Q: What chemical problem does this site pose?

A: The target, UPF0473 protein GXX53_01210 from Tissierellia bacterium, presents an acidic turn beside hydrophobic strands. An antibody Fv must accommodate both, and burying charge without a partner is costly. All structures and binding effects here are computed, not measured.

Q: The target sequence is: MRDKIVLLDEMGNEVEFEVVMKFGLDDSDYAVLLPVDDLENEMFLRFEIDENGKPILVPLDEYDKEYEVVKETYEEFKRERLQ

The starting Fv, numbered sequentially along each chain, is: VH: DVQLQESGPSLVKPSQTLSLTCSVTGDSVTSRAWSWIRKFPGNRLEYMGYVRRDGELYYNPSLKSRISITRDTSKNQYYLDLNSVTTEDTATYYCANRHGEYWGQGTLVTVSA VL: DIVLTQSPATLSVTPGNSVSLSCRASQSELSIIHWYQQKSHESPRLLIKYDDILASGIPSRFRGRGRGTRFRLSINSVETEDFGMYFCQQERVGLHTFGGGTKLEIK

Computed backbone of the complex, before any changes:
């Protein structure tokens, strides 16, 4: 049973996500989320601290190399779990 | 294969600065995020802080005014300085990478008059 | 202010039996939990990272689970080399907090 989390969209509406996976690279930690009603649209986010010291998740830019590395890492973990 | 080793004094007097060195082999000190952790008598662990690959520092708020973590790329070492120590700083000090995959053997530092 | 409460403080078990160790976080949002083992006179050893990922070289009899504020480390069929201290650690960006530990000892 996976955790669920509520995030705000750009309009301020609450959207519920399932936390599929958490993992880290050397400098940063990441989460992979799925909308509870959409099993094919994984979101990749970085753990960050806002200006008040509160933990937040920030979506990765699909056009950055970081996104590609994180997605490849997730796919590798996903492959290992299917064994 | 990454190896870490702590070095420094085993005895420090109260009010002095505790200074420790972690020597890194098998990897560059700039290729990972590196941390300091200590274990008090009674099996309590405390994460003291870490330095990222880009040099950004994160310190435990309980230590923020007393702690300094630095690196020396030419020696492939990173350092802990803890100012104004008291007997409550007596602990075994470990260096480790941020994720805790590699650890030094630990070095006991006693703070005593 | 994050507090991790580990229970029980001491757990006595006969080798071959299975156990579950508890770690409870005082705050639930965006928790990341790691588990460490520390035997006498040794450095800590990472067992489980990011709630449920088995660390490299760790036997599959170790398993992490958790949801919200409640996290558990399971050890199936405890072996004699498993006795020692077990710590959970919560990670938030820039802030890491260890629990008080559970001592696993032979019954």
């Amino acid at each position: 049973m996976r955790d669920k989390i509520v995030l705000l969209d750009e309009m301020g509406n609450e959207v519920e996500f399932e936390v599929v996976m958490k993992f880290g690279l050397d400098d940063s930690d990441y989460a992979v989320l799925l909308p509870v009603d959409d099993l094919e649209n994984e979101m990749f986010l970085r753990f960050e601290i806002d200006e008040n010291g509160k933990p937040i998740l920030v979506p990765l830019d699909e056009y950055d190399k970081e996104y590609e590395v994180v997605k490849e890492t997730y796919e590798e973990f996903k492959r290992e779990r299917l064994q | 294969d990454v190896q870490l080793q702590e070095s420094g004094p085993s005895l420090v007097k109260p009010s002095q600065t505790l200074s420790l060195t972690c020597s890194v082999t098998g990897d560059s000190v700039t290729s990972r995020a590196w941390s300091w952790i200590r274990k008090f008598p009674g099996n309590r662990l405390e994460y003291m802080g870490y330095v990222r690959r880009d040099g950004e520092l994160y310190y435990n708020p309980s230590l923020k005014s007393r702690i300094s973590i630095t690196r020396d790329t030419s020696k492939n070492q990173y350092y802990l300085d803890l100012n104004s120590v008291t007997t409550e700083d007596t602990a075994t000090y470990y260096c480790a990478n941020r994720h805790g995959e590699y650890w030094g053997q630990g070095t006991l530092v006693t703070v005593s008059a | 202010d994050i507090v991790l409460t580990q229970s029980p403080a001491t757990l006595s078990v006969t080798p071959g039996n299975s156990v579950s160790l508890s770690c409870r976080a005082s705050q639930s949002e965006l928790s990341i939990i790691h588990w460490y083992q520390q035997k006498s006179h040794e450095s800590p050893r990472l067992l489980i990272k990011y709630d449920d990922i088995l660390a490299s070289g760790i036997p599959s009899r170790f398993r992490g689970r958790g949801r919200g504020t409640r996290f558990r480390l399971s050890i199936n069929s405890v072996e004699t080399e498993d006795f020692g201290m077990y710590f959970c650690q919560q990670e938030r960006v820039g802030l890491h907090t260890f629990g008080g530990g559970t001592k696993l000892e032979i019954k």

Light Asp51, in CDR-L2, forms a salt bridge with target Lys22. Does Asp51Gly reduce binding?

A: No, predicted binding holds. Glycine makes no steady contact, while light Ile32 now packs against target Lys22. The bridge seems dispensable, and the starting design remains the current lead.

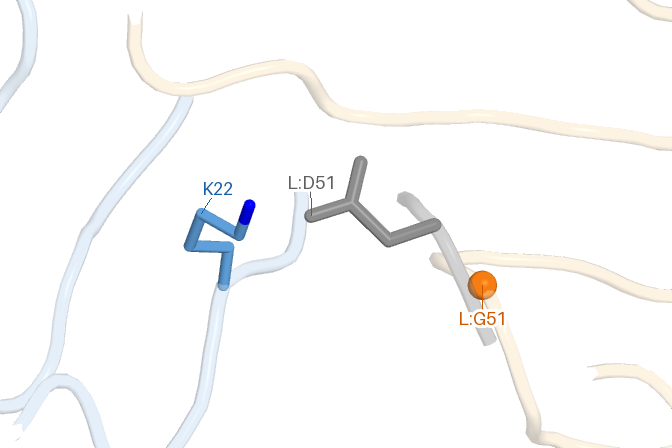
Light Asp51Gly near target Lys22, with the old side chain gray, the new orange and target residues blue. In every panel, a dashed line is a polar contact in that particular model; the text goes by what most predictions agree on, which may be fewer bonds.

Q: Light Tyr50 lies against target Lys22, Phe23, Gly24 and Asp29, hydrogen-bonding to the last. Light Asp51 and Asp52 pair with target Lys22 and Arg81. Does combining Tyr50His, Asp51Tyr and Asp52Phe enhance affinity over the current lead?

A: No, predicted affinity is greatly diminished, and no reliable pose emerges. Trading both acids for rings may crowd this loop, but no single replacement can be blamed.

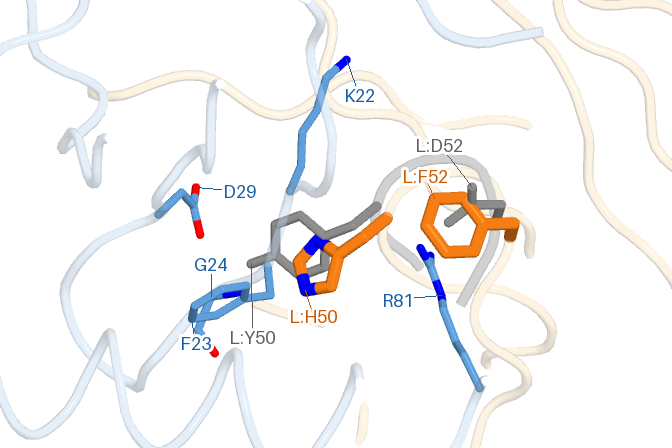
Light Tyr50His and Asp52Phe, overlaid on the earlier pose, with target Lys22, Asp29 and Arg81.

Q: What does light Asp51Ile do to binding, in place of the acid paired with target Lys22?

A: It weakens predicted binding. Isoleucine only grazes that lysine, and light Ile32 loses target Phe47. Since glycine is tolerated, branched hydrophobic bulk is a likelier problem than the missing charge.

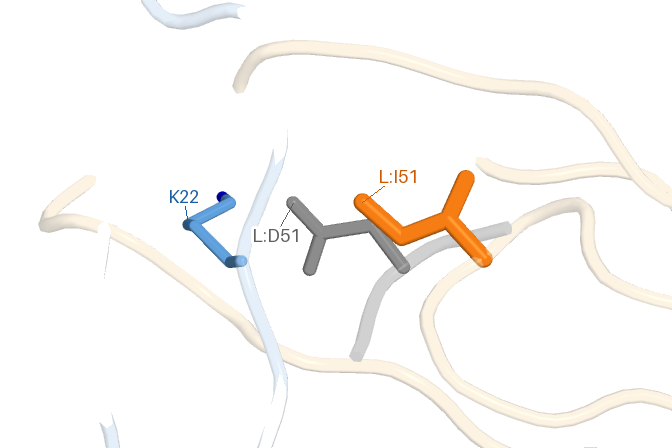
Light Asp51Ile beside target Lys22.

Q: Heavy Ala33, in CDR-H1, just brushes target Asp26 and Asp27. Does Ala33Lys reduce binding?

A: Yes, the prediction is weaker. Lysine packs on target Asp27 and hydrogen-bonds to its backbone, but heavy Arg53 and Arg98 lose hydrogen bonds to the turn's backbone. The long side chain may disturb its neighbors without earning a salt bridge.

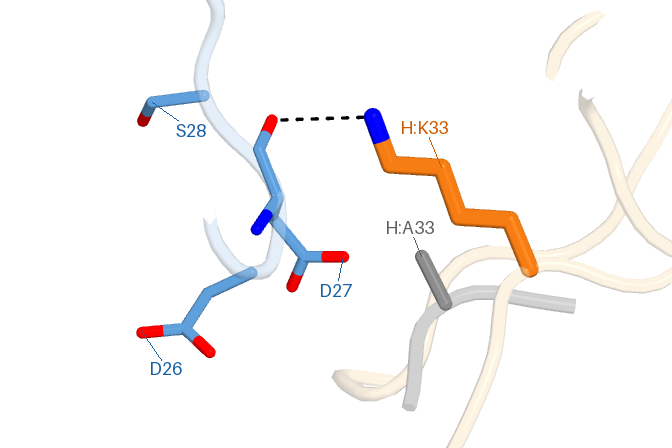
Heavy Ala33Lys with target Asp26, Asp27 and Ser28.

Q: Light Tyr50 covers target Lys22 to Gly24 and hydrogen-bonds to Asp29. Does the Tyr50Thr variant show enhanced affinity?

A: No, computed affinity is comparable, so tyrosine stays. Threonine keeps only target Lys22 and Phe23. New contacts between heavy Ala33 and target Asp26 may offset the loss.

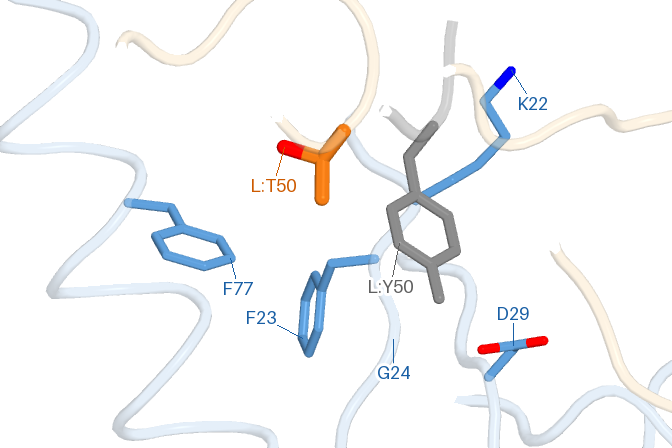
Light Tyr50Thr with target Lys22, Phe23, Gly24 and Asp29.

Q: Heavy Ala33 sits at the fringe of target Asp26 and Asp27. What does Ala33Gly do to binding?

A: It strengthens predicted binding, making this the current lead. Glycine hardly meets the target, but heavy Arg52 gains a salt bridge to target Asp27, while heavy Arg98 and His99 lose hydrogen bonds to target Leu25. These mixed changes don't settle the cause, though the lysine result also suggests that space matters here.

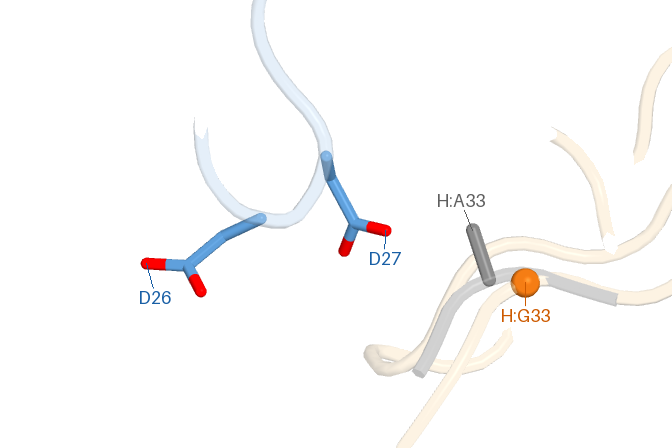
Heavy Ala33Gly near target Asp26 and Asp27.

Q: Heavy His99, in CDR-H3, now only skims target Asp26. Does His99Arg reduce binding?

A: No, it increases predicted binding and is carried forward. Arginine packs on target Gly24, hydrogen-bonds to the backbone of Asp26 and Ser28, and forms a salt bridge with Asp29. Its reach and multiple hydrogen-bond donors probably suit a turn rich in oxygen atoms.

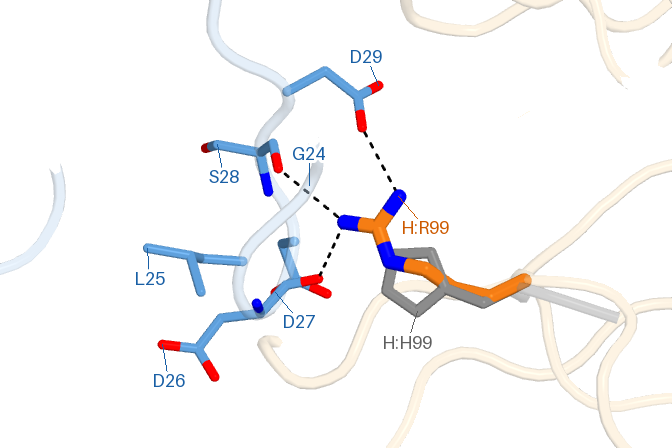
Heavy His99Arg with target Gly24, Asp26, Ser28 and Asp29.

Q: Light Ile32, in CDR-L1, rests on target Asp29 and Phe47. Does the Ile32Phe variant show enhanced affinity?

A: No, modelled affinity is comparable, and isoleucine stays. The ring keeps both contacts and adds target Lys22, but light Asp51 stops packing on that lysine. One contact may simply displace another.

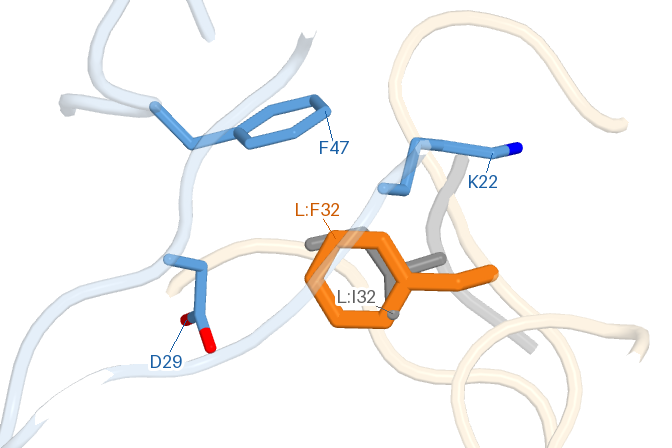
Light Ile32Phe with target Lys22, Asp29 and Phe47.

Q: Heavy Arg52 packs and pairs with target Asp27. In CDR-L3, light Val93 touches target Glu48 and Ile49, and light Gly94 has no steady partner. What do heavy Arg52Lys, light Val93Gly and light Gly94Glu together do to binding?

A: They strengthen predicted binding, and all join the current lead. Heavy Lys52 still packs on target Asp27, whose salt bridges now come from heavy Arg53 and Arg98. Light Gly93 makes only glancing contacts, while light Glu94 packs on target Ile49 and Gly53, with a backbone-to-backbone hydrogen bond to Gly53. Glycine may let the loop settle there, but the contributions cannot be separated.

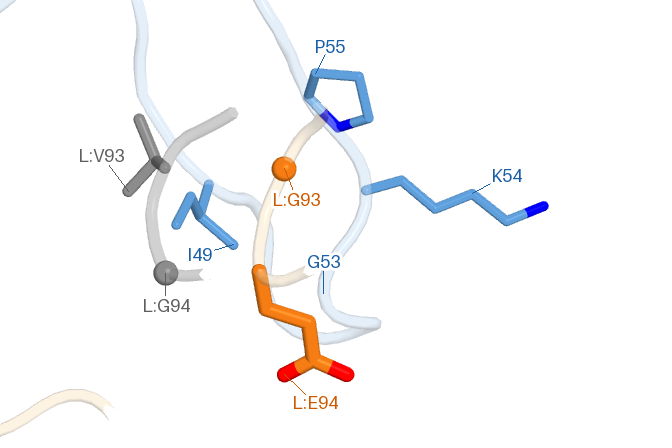
Light Val93Gly and Gly94Glu, with the old binder overlaid on the new pose, near target Ile49, Gly53 and Pro55.

Q: Light Ser31 makes a backbone hydrogen bond with target Lys22, light Tyr50 spans target Lys22 to Gly24 and Asp29, and light Gly93 grazes target Ile49 and Gly53 to Pro55. Does combining Ser31Trp, Tyr50Asn and Gly93Lys reduce binding?

A: Yes, predicted binding falls sharply. Tryptophan keeps the backbone bond, asparagine retains only target Phe23, and lysine just brushes target Pro55. Light Leu30 also loses target Pro55 and Ile56. Added bulk may shift the light chain, since shrinking position 50 to threonine alone is tolerated.

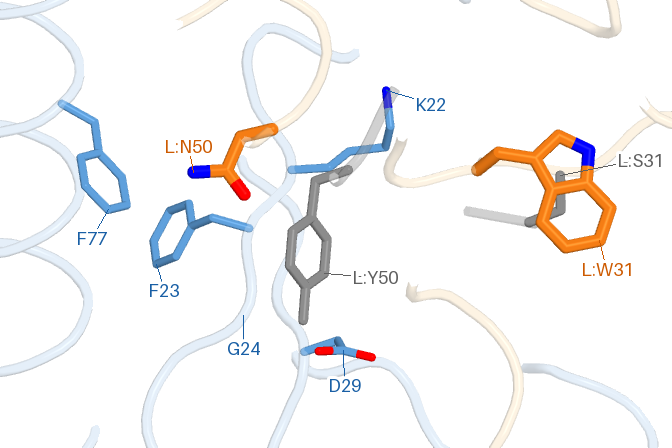
Light Tyr50Asn and Ser31Trp with target Lys22, Phe23 and Asp29.

Q: Heavy Tyr58 has no steady contact, heavy Arg98 grips target Asp27 by its charge and backbone, and light Arg92 packs on target Pro55. Does the variant with heavy Tyr58Arg, heavy Arg98Gln and light Arg92Ser show enhanced affinity?

A: No, predicted affinity is diminished. Heavy Arg58 reaches target Ile49, but glutamine scarcely meets target Asp27 and serine only skims target Gly53 and Pro55. Lost charge pairing and packing are both plausible causes.

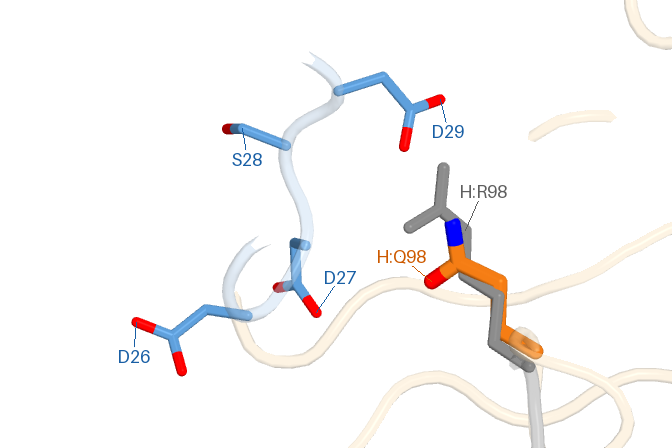
Heavy Arg98Gln with target Asp26, Asp27 and Asp29.

Q: Heavy Arg53 forms salt bridges with target Asp26 and Asp27, heavy Arg99 pairs with target Asp29, and light Gly93 lies loosely by target Ile49 and Pro55. What do heavy Arg53Tyr, heavy Arg99Val and light Gly93Trp do to binding?

A: They greatly weaken predicted binding. Tyrosine keeps packing and a backbone hydrogen bond with target Asp27 but no salt bridges, and valine has no steady contact. Tryptophan packs on target Phe47, Ile49 and Pro55, and heavy Arg98 picks up target Asp29. Removing two positive charges from the acidic turn may outweigh those gains, though tryptophan could also strain its loop.

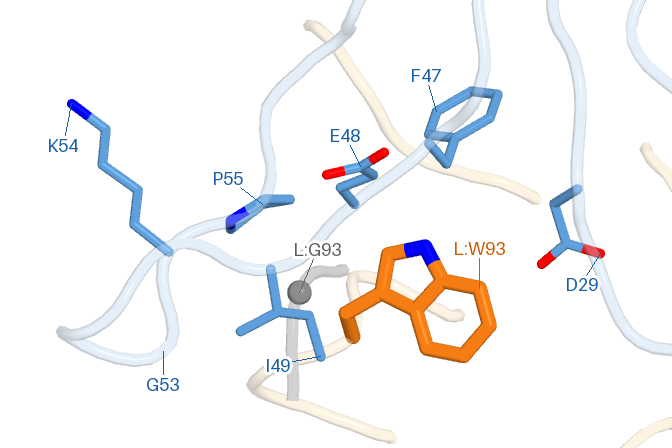
Light Gly93Trp with target Phe47, Ile49 and Pro55.

Q: Heavy Asp54, in CDR-H2, has no steady target contact. Does Asp54Ser reduce binding?

A: No, predicted binding holds, and the current lead stands. Serine makes a backbone hydrogen bond with target Asp27, but heavy Arg53 and Arg98 lose their salt bridges to it. The exchange appears to even out.

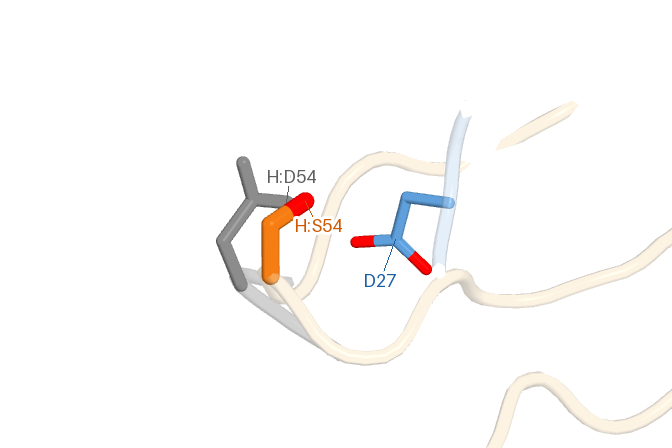
Heavy Asp54Ser beside target Asp27.

Q: Heavy Arg99 bonds to the backbone of target Asp26 and Ser28 and pairs with Asp29. Does the Arg99Ser variant show enhanced affinity?

A: No, computed affinity is comparable, and arginine stays. Serine makes no steady contact, but heavy Arg98 takes over the bridge to target Asp29. Although arginine improves on histidine here, its neighbor can apparently cover for it.

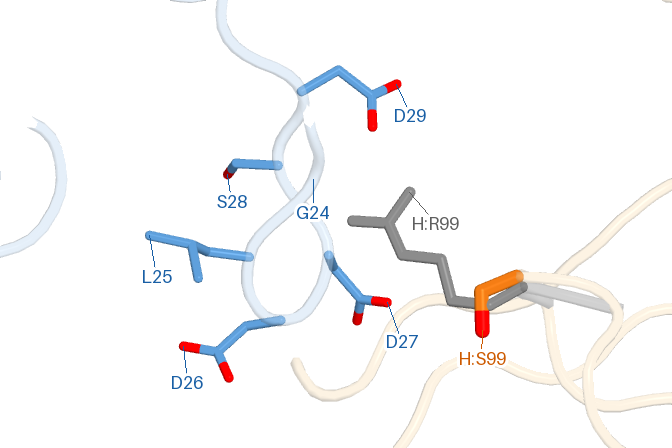
Heavy Arg99Ser with target Asp26, Ser28 and Asp29.

Q: Heavy Tyr58 lacks a steady partner, light Tyr50 contacts target Lys22 to Gly24 and Asp29, and light Asp51 pairs with target Lys22. What do heavy Tyr58Trp, light Tyr50Leu and light Asp51Tyr do to binding?

A: They weaken predicted binding severely, leaving no dependable pose. Light Asp51Tyr appears in both steps that lose the pose, which fits a dislike of bulk there, but it is never tested alone.

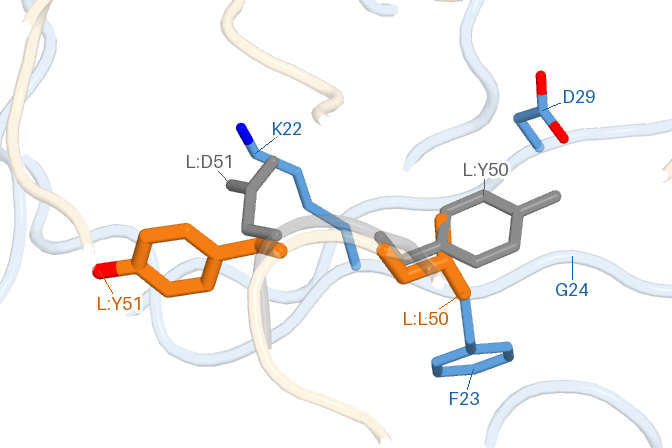
Light Tyr50Leu and Asp51Tyr, overlaid on the earlier pose, with target Lys22, Phe23 and Asp29.

Q: Which design is best overall?

A: The one carrying heavy Ala33Gly, Arg52Lys and His99Arg with light Val93Gly and Gly94Glu. It is predicted to bind far better than the start, with a confidently modelled interface. Its sequence is: VH: DVQLQESGPSLVKPSQTLSLTCSVTGDSVTSRGWSWIRKFPGNRLEYMGYVKRDGELYYNPSLKSRISITRDTSKNQYYLDLNSVTTEDTATYYCANRRGEYWGQGTLVTVSA VL: DIVLTQSPATLSVTPGNSVSLSCRASQSELSIIHWYQQKSHESPRLLIKYDDILASGIPSRFRGRGRGTRFRLSINSVETEDFGMYFCQQERGELHTFGGGTKLEIK

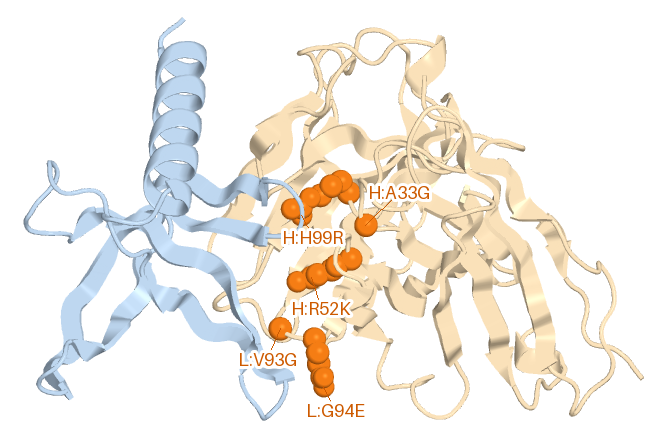
The final complex, with the target pale blue, the binder pale orange and side chains that differ from the start as orange spheres.

Q: What does this target want from a binder?

A: The predictions favor positive hydrogen-bond donors around target Asp26, Asp27 and Asp29, supplied by heavy Arg53, Arg98 and Arg99, with Lys52 alongside and glycine at heavy 33. Heavy Arg99 is replaceable by serine when Arg98 can step in.

On the strands, the favored design places hydrophobic light Leu30 on target Pro55 to Leu57, light Ile32 on target Phe47, and light Ile53 on target Phe23 and Phe77. Light Gly93 and Glu94 accompany a backbone bond to target Gly53. Light Tyr50 covers target Lys22 to Gly24, though threonine also serves, and light Asp51 and Asp52 meet target Lys22 and Arg81.

The predictions argue against lysine at heavy 33 and hydrophobic bulk at light 51. Less certainly, because the evidence comes from combined replacements, they discourage large residues at light 93 and removing heavy Arg53 or Arg98.